# Recognition of a GNAT acetyltransferase by a minibinder

The target was a GNAT-family acetyltransferase from Eubacteriales, possibly a single domain of the full protein. Its site was a stretch of β-sheet and adjoining loops, where the hydrophobic side chains lay among charged and polar ones.

Target sequence: MLSYKQQEVAYKSLIQILEDFDFGTDLEARITEWNPNKAMLGFPNSYNLAIRYLNYEKSGIDLIFNLDDEEGWNKVKIMNMDIDSKYQRTGLGRRLIELTIALSKAVGVKKICGQALDNEYNSSVGFYEKCGFEIKKQNTITMFCMIISETTTINR

Starting binder, 84 residues: DELDDLILEVVKDAVAKYLAKFKGRKLYIYYREYDDDDDGIKKVRIFVLLANDDDDDDIILVLDVTITDGKVTDVEEIQNFLLD

The two are predicted to dock like this:
């Protein structure tokens, strides 16, 4: 677990990355949550990051950053992405994935993962494939995963 | 806290018939408040995860819960990955 001071340092770094991130158009998003995971049965050594657009009916993404004692920030899990139905197919989701990749690269995350929660009415597998995720199905569970590679290693 | 206790109770009831499938693996609970609280009404989405041998967890159950005046008044099963 990070100390309170270490959490503040990490938060300021994440804010800087968000502020430098080019959304392209008039899109603007904020970190709405950064805290230790509060899951009652314990996500040990992990942190919630919630990011929401300022507009678009609070469309956004929920991430869990996993901290390893030896390797640092080693994994990000996408717990949820919610794009309001009025604004789907406008690129909002892809921009959040691009931001997630940028955040992951900047802090040294090696892997971004999640689980597709598709049903007969809704499918997200195609979206994640188009964003560059590999799809793995095992019985009824569909996982998506992206290995993060960085061509430049700075100060490490 | 009182919300955490309500969430735990809902999850315990929802997973009771599947306990043998877990074979001693840990359950993790992640939840989000879904809408703003109006007049003592709170909506929560619950994700129940089953721990694996490594860091990969499987979401096995997704529930939507309505809490009115500190009491659970509705539980809806959104997704269930425990069925055959």
């Amino acid at each position: 677990m990070l100390s309170y001071k270490q959490q503040e340092v990490a938060y300021k770094s994440l804010i800087q990355i968000l502020e430098d991130f080019d959304f392209g158009t008039d899109l603007e998003a904020r970190i709405t949550e950064w805290n230790p995971n509060k899951a009652m049965l314990g996500f040990p050594n992990s942190y919630n990051l919630a990011i929401r657009y300022l507009n678009y009916e609070k469309s956004g993404i929920d991430l869990i950053f996993n901290l390893d004692d030896e390797e640092g920030w080693n994994k990000v899990k996408i717990m949820n992405m919610d794009i309001d139905s009025k604004y789907q197919r406008t690129g909002l989701g892809r921009r959040l994935i691009e931001l997630t990749i940028a955040l992951s690269k900047a802090v040294g995350v090696k892997k971004i993962c999640g689980q597709a929660l598709d049903n007969e009415y809704n499918s997200s597998v195609g979206f994640y494939e188009k964003c560059g995720f590999e799809i793995k199905k095992q019985n009824t569970i569909t996982m998506f995963c992206m290995i993060i590679s960085e061509t430049t290693t700075i100060n490490r | 806290d009182e919300l955490d206790d309500l969430i735990l109770e809902v999850v315990k009831d929802a997973v009771a018939k599947y306990l043998a499938k877990f074979k001693g693996r840990k359950l993790y609970i992640y939840y989000r408040e879904y809408d703003d609280d109006d007049d003592g009404i709170k909506k929560v989405r619950i994700f129940v995860l089953l721990a694996n041998d490594d860091d990969d967890d499987d979401i096995i159950l997704v529930l939507d819960v309505t809490i009115t005046d500190g009491k659970v008044t509705d539980v809806e099963e959104i997704q269930n990955f425990l069925l055959d």

At the outset, binder Y28, I29 and Y30 lay along the target's L41–F43 loop, and binder Y30, F47 and L49 gathered around target M79. Binder I59 and F81 met target L117, while binder R32 and D56 formed salt bridges.

All structures and outcomes were computed, not measured, with each effect inferred from a model's assessment of the predicted interface. Every candidate was compared with its parent, the best design up to that point.

## Candidate 1

Basically, F47→W, I59→S and V62→M pushed predicted binding sharply downward. The model could not place this candidate reliably. In the parent, F47 rested on target M79 and L117, I59 on target Q115 and L117, and V62 only grazed L117. A bulky indole may have crowded this patch, or serine may have left it uncovered.

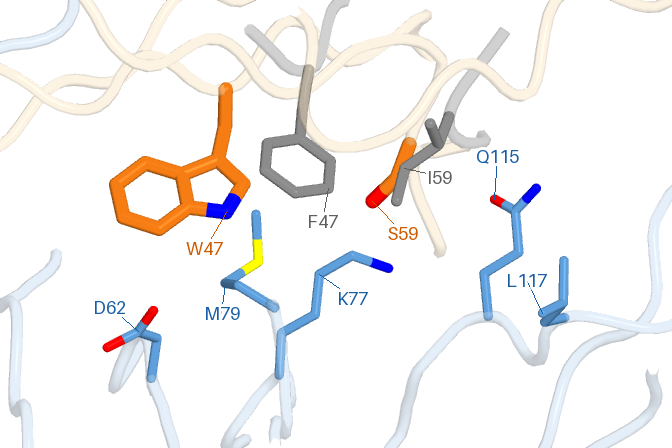
I59→S and F47→W near target M79, Q115 and L117, with old side chains gray, new ones orange and target residues blue. Only one of the repeated predictions is pictured each time, with dashes for its possible hydrogen bonds; the discussion ignores those that don't recur across predictions.

## Candidate 2

The binder was changed by I29→Q and F81→V, and what followed for predicted binding was impairment. The binder adopted a different pose. Its Q29 lost the contact with target L41, and V81 left target L117 and I141 to brush M81, D82, I83 and Q88. Reduced hydrophobic surface at two separate points probably loosened the original arrangement.

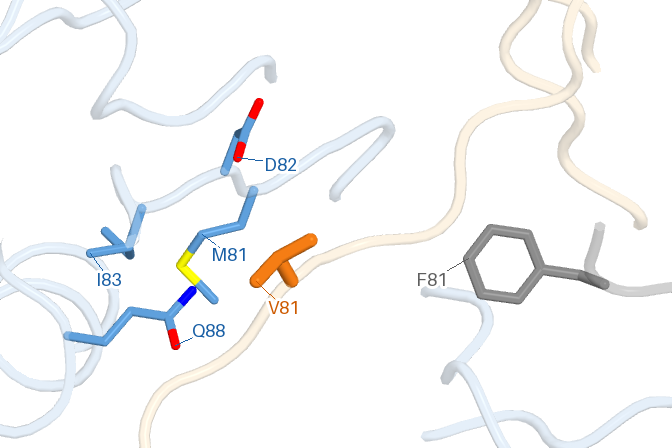
F81→V near target M81, D82, I83 and Q88, with the old binder laid onto the new pose.

## Candidate 3

Our model suggested that Y30→F, R45→K and D84→Q enhanced recognition of the target. Binder F30 retained target F43, I64 and M79 and added D62, while binder L8 reached target L41. Positions 45 and 84 made no lasting contact before or after. Shedding a hydroxyl may have made the ring easier to bury, although that change was not isolated. This candidate became the parent.

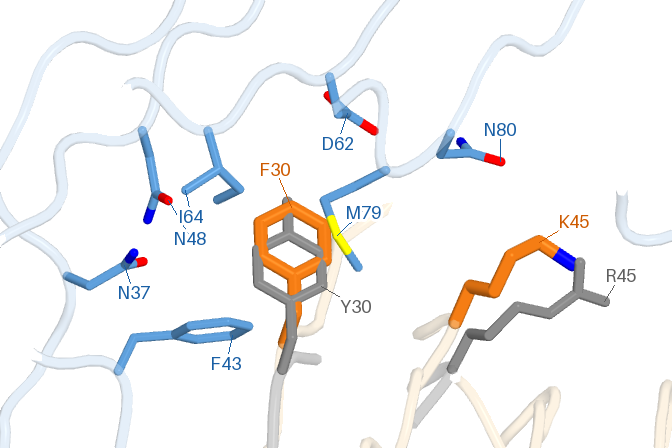
Y30→F and R45→K with target F43, D62, I64, M79 and N80.

## Candidate 4

What happened to predicted binding with F47→M and I59→L was that it fell steeply. Both positions lost target L117, and binder L59 gave up the backbone hydrogen bond to target Q115, settling against I141 instead. In the shifted pose, binder I60 took over that bond, and binder I29 lost its backbone pairing with target L41. Both replacements were hydrophobic, so shape apparently mattered too.

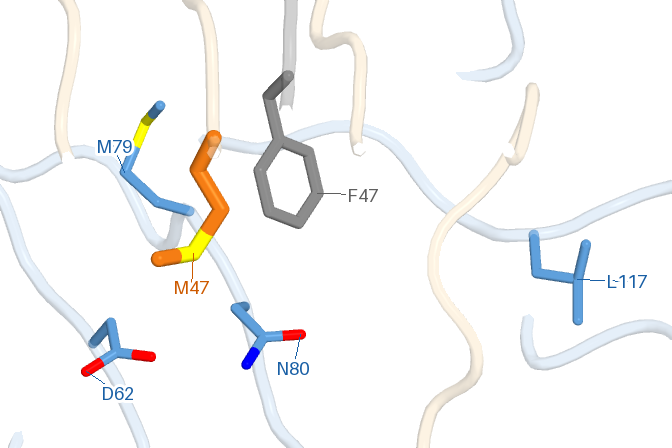
F47→M with target D62, M79, N80 and L117.

## Candidate 5

Set against the parent, the I78→L and Q79→Y candidate was predicted to bind tighter. Binder Q79 had hydrogen-bonded to the backbone of target L117, whereas Y79 lay across L117, D118 and N119. Binder L78 only skimmed that loop. Elsewhere, binder K45 gained a hydrogen bond to target N80 and a salt bridge to D82. The broad tyrosine face plausibly suited the loop, and both mutations were carried forward.

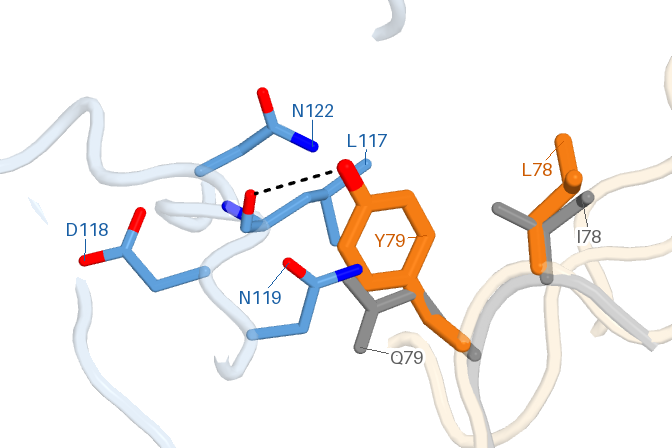
Q79→Y and I78→L beside target L117, D118, N119 and N122.

## Candidate 6

Following I29→V, D57→N and I59→M, modelled binding was greatly reduced. No dependable pose emerged. In the parent, I29 and I59 each combined packing with a backbone hydrogen bond, to target L41 and Q115 respectively, while D57 hardly engaged the target. Shortening one isoleucine or making the other flexible was therefore the likelier cause.

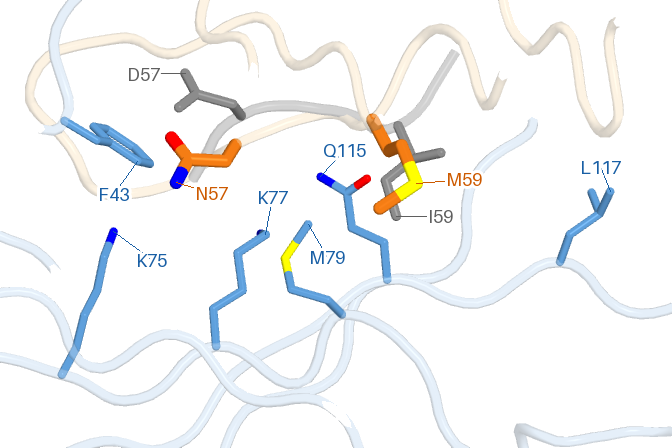
I59→M and D57→N near target F43, K77, Q115 and L117.

## Candidate 7

On balance, D4→A, D57→Q and F81→L moved predicted binding neither up nor down. Binder A4 lost the salt bridge to target K38, and L81 kept target I141 but lost L117 and T140. Binder Q57 gained packing against target F43 and a backbone hydrogen bond to K77. Gains and losses may have cancelled, and the parent was retained.

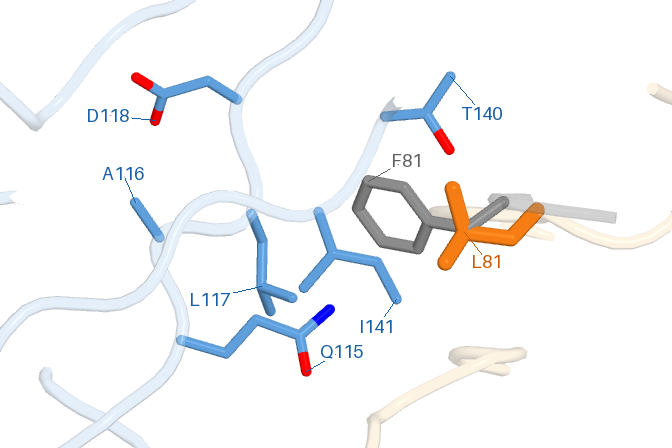
F81→L with target L117, T140 and I141.

## Candidate 8

The binder was altered by D4→E and L61→M, with no net effect on computed binding. Binder E4 only brushed target K38, where aspartate had made a salt bridge, and position 61 stayed out of the interface. That salt bridge thus appeared dispensable. Neither mutation was kept.

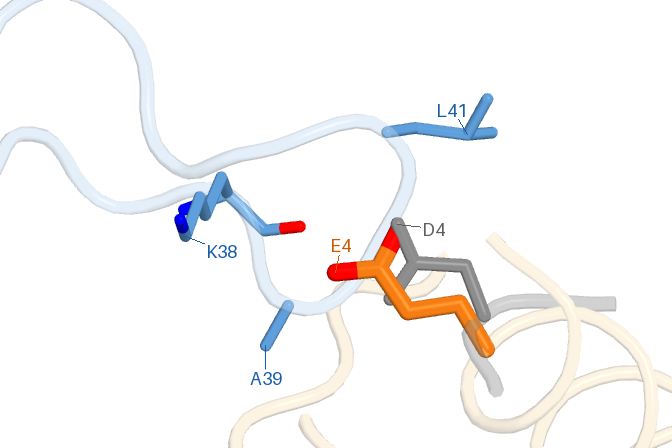
D4→E near target K38, A39 and L41.

## Candidate 9

The model indicated that D57→Q and I60→V enhanced recognition of the target. Binder Q57 again replaced glancing contacts with packing against target F43 and a backbone hydrogen bond to K77. Binder D56 added a salt bridge to that lysine, while binder D4 lost its own to target K38. Neither residue at position 60 held a contact. The longer, neutral glutamine probably suited the aromatic neighbour better than aspartate had, though an indirect effect of valine remained possible. This candidate became the parent.

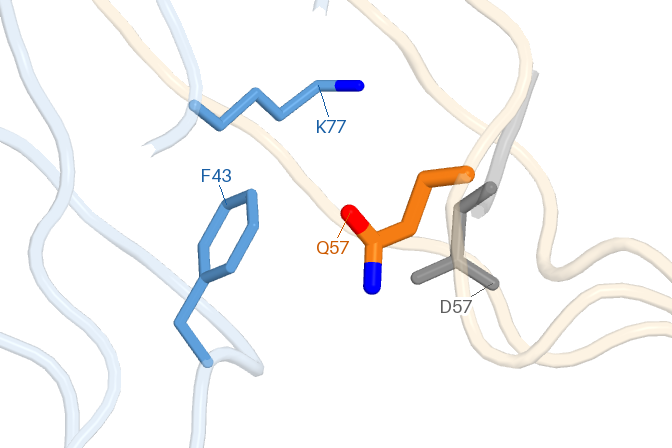
D57→Q beside target F43 and K77.

## Candidate 10

With Y28→V and L49→V, predicted binding went down. Binder V28 still touched target G42 and F43, but V49 kept only F43 and no longer reached M79. Binder D56 also lost its salt bridges to target K75 and K77. The smaller side chains likely filled the space around target F43 less well.

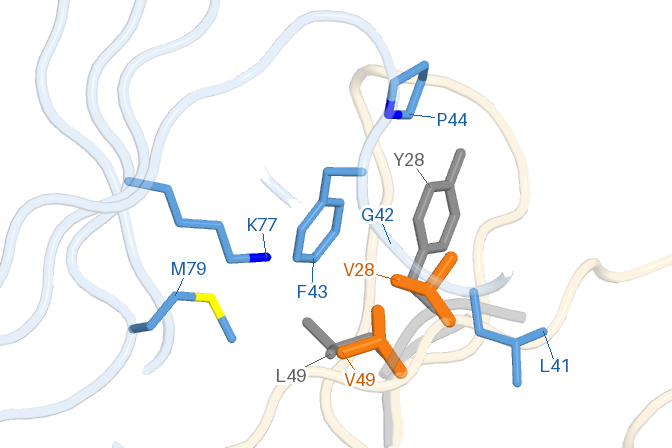
Y28→V and L49→V with target G42, F43, K77 and M79.

## Candidate 11

Compared with the parent, the E33→V, D36→G and D69→N candidate was expected to bind more weakly. None of these positions had a stable target contact before or after, so direct contacts did not explain the result. The loss of the salt bridge between binder R32 and the target's own E33 hinted at an indirect disturbance.

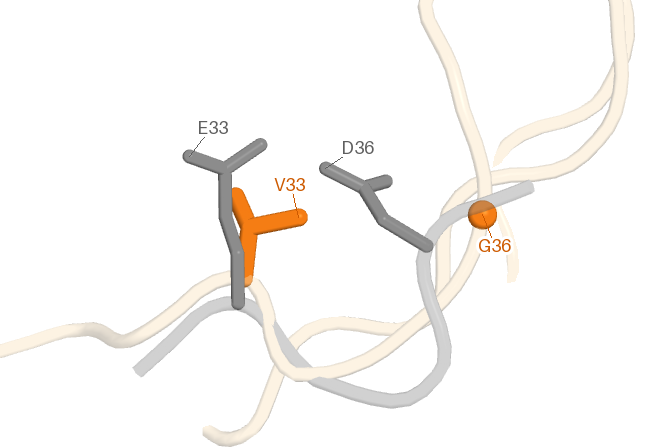
E33→V and D36→G, with no target residue near enough to be drawn.

## Candidate 12

Following V48→A and F81→L, predicted binding was reduced. Binder L81 kept target T140 and I141 but lost L117, and binder Y79 came away from target D118 and N119. Position 48 remained outside the interface. Since L81 had also appeared in the neutral candidate 7, either its cost had been offset there or alanine weakened the binder's own packing here.

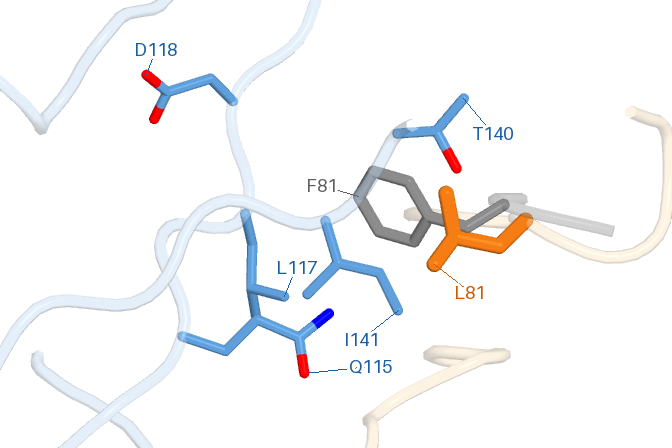
F81→L among target L117, D118, T140 and I141.

## Candidate 13

Basically, F30→K and Y31→E drove computed binding far downward. Binder F30 had contacted target A39, D62 and M79, whereas K30 lay against N37 and F43. Binder E31 lost the tyrosine's contact with target A39 and scarcely reached K38. Two aromatic surfaces had been traded for charges that formed no salt bridges, a plausible reason for the decline.

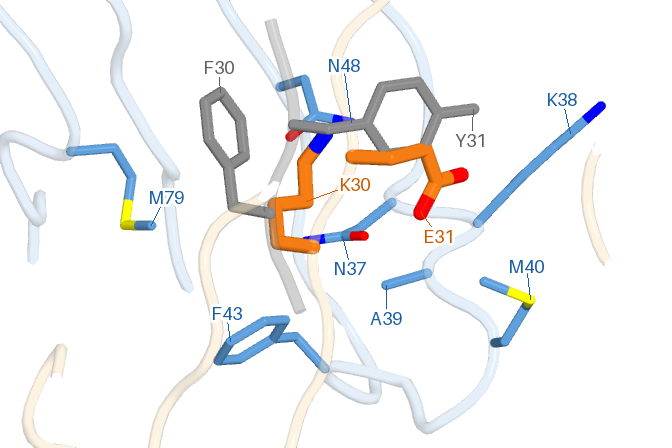
F30→K and Y31→E with target N37, K38, A39, F43 and M79.

## Candidate 14

The binder was changed by F30→Y and I59→N, and the predicted consequence was severe impairment of binding. Binder Y30 resumed its original contacts with target F43, I64 and M79. Binder N59 preserved the backbone hydrogen bond to target Q115 but lost L117. Because tyrosine had been accommodated in the starting design, suspicion fell mainly on asparagine: the hydrogen bond seemed insufficient without hydrophobic packing beside it.

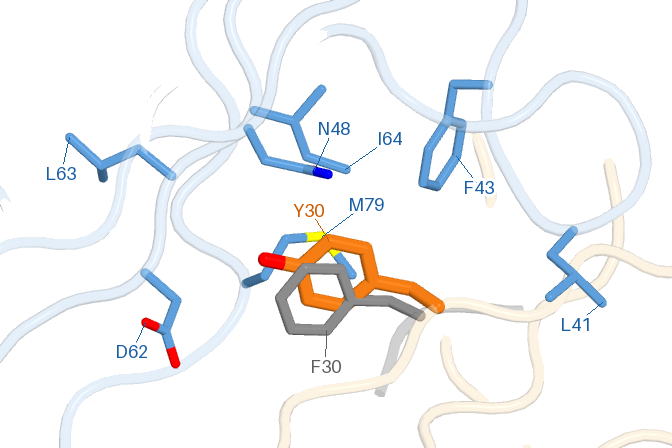
F30→Y with target F43, D62, I64 and M79.

## Candidate 15

Our model suggested that F30→R and F47→Y strongly hindered recognition of the target. Binder R30 exchanged the ring's contacts for target I64 and made no salt bridge with nearby D62. Binder Y47 kept target M79 but lost N80, while binder K45 lost its hydrogen bond to N80 and binder L49 its contact with M79. Added polarity appeared poorly suited to this patch.

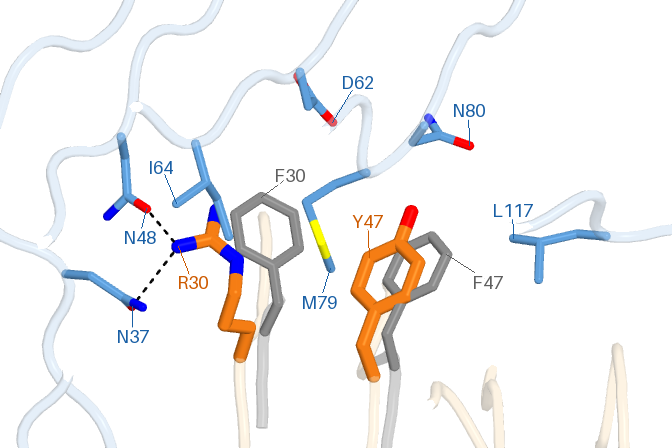
F30→R and F47→Y near target D62, I64, M79 and N80.

## Candidate 16

What happened with I29→T, L49→F and F81→I was that modelled binding dropped sharply. Binder T29 lost the backbone pairing with target L41 and only grazed it. Binder F49 kept target F43 and M79, but I81 retained only target I141, and binder Y79 slipped off target D118 and N119. As in candidate 2, changing positions 29 and 81 together seemed to loosen both sides of the interface.

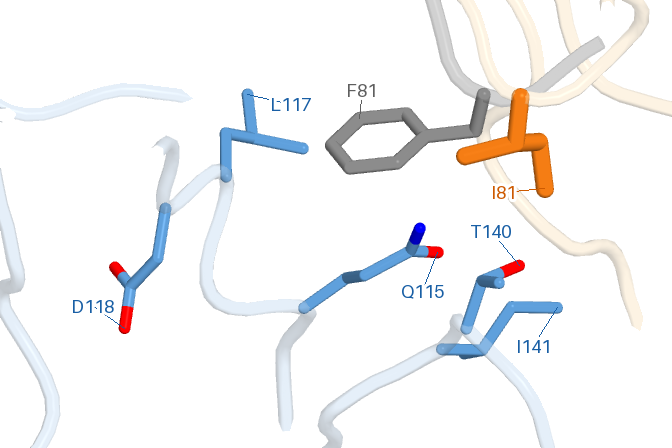
F81→I with target L117, T140 and I141.

## Candidate 17

Set against the parent, the Y31→E and R32→M candidate was predicted to bind far more weakly. Its placement on the target was uncertain. In the parent, Y31 rested on target A39, and R32 bridged target E33 and D62 despite the like charge of nearby R52. Methionine could not form those salt bridges, but E31 had also accompanied a large decline in candidate 13, so either mutation could have been responsible.

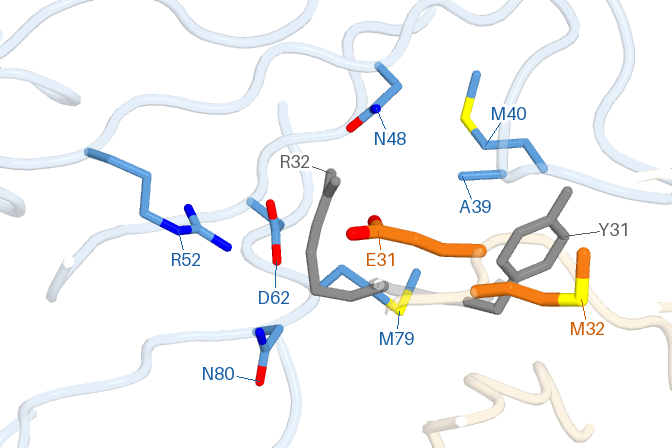
R32→M and Y31→E near target A39, R52 and D62, with the candidate laid onto the parent's pose.

## The resulting design

Candidate 9 was the best overall, with a confidently modelled interface and far better predicted binding than the start. It carried Y30→F, R45→K, D57→Q, I60→V, I78→L, Q79→Y and D84→Q. Its Q84, which had no partner when introduced, now hydrogen-bonded to target T140.

Final sequence: DELDDLILEVVKDAVAKYLAKFKGRKLYIFYREYDDDDDGIKKVKIFVLLANDDDDQDIVLVLDVTITDGKVTDVEELYNFLLQ

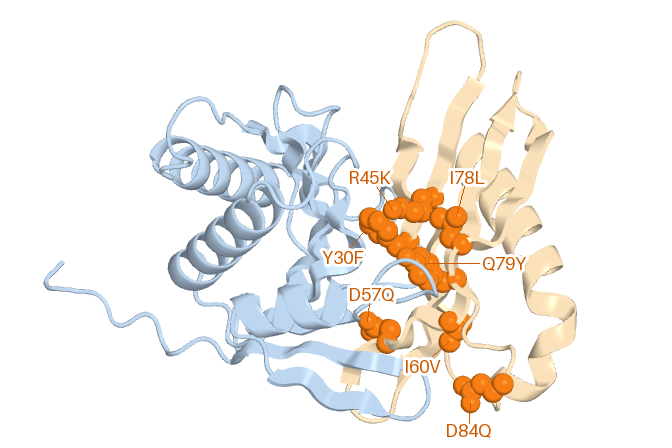
The whole final complex, with the target pale blue, the binder pale orange and side chains that differ from the start as orange spheres.

## What the target asked of a binder

The predictions favored a closely fitted hydrophobic centre, with binder F30, F47 and L49 around target M79, and binder Y28 and Y31 along the adjoining target loop. They favored isoleucine at binder positions 29 and 59, joining packing to backbone hydrogen bonds at target L41 and Q115, and aromatic rings at binder positions 79 and 81 over target L117 and its neighbours.

Around this centre they favored matched polar groups: binder R32 for target E33 and D62, binder K45 for target N80 and D82, binder D56 for target K75 and K77, and a neutral binder Q57 beside target F43.

The changes to avoid were charges at binder positions 30 and 31, replacement of I29, F47 or I59 even by similar residues, and probably removal of R32 or smaller side chains at 28, 49 and 81. Because mutations always came in groups, each preference was an inference, best supported where it recurred, as with the steep predicted loss in every candidate that replaced I59.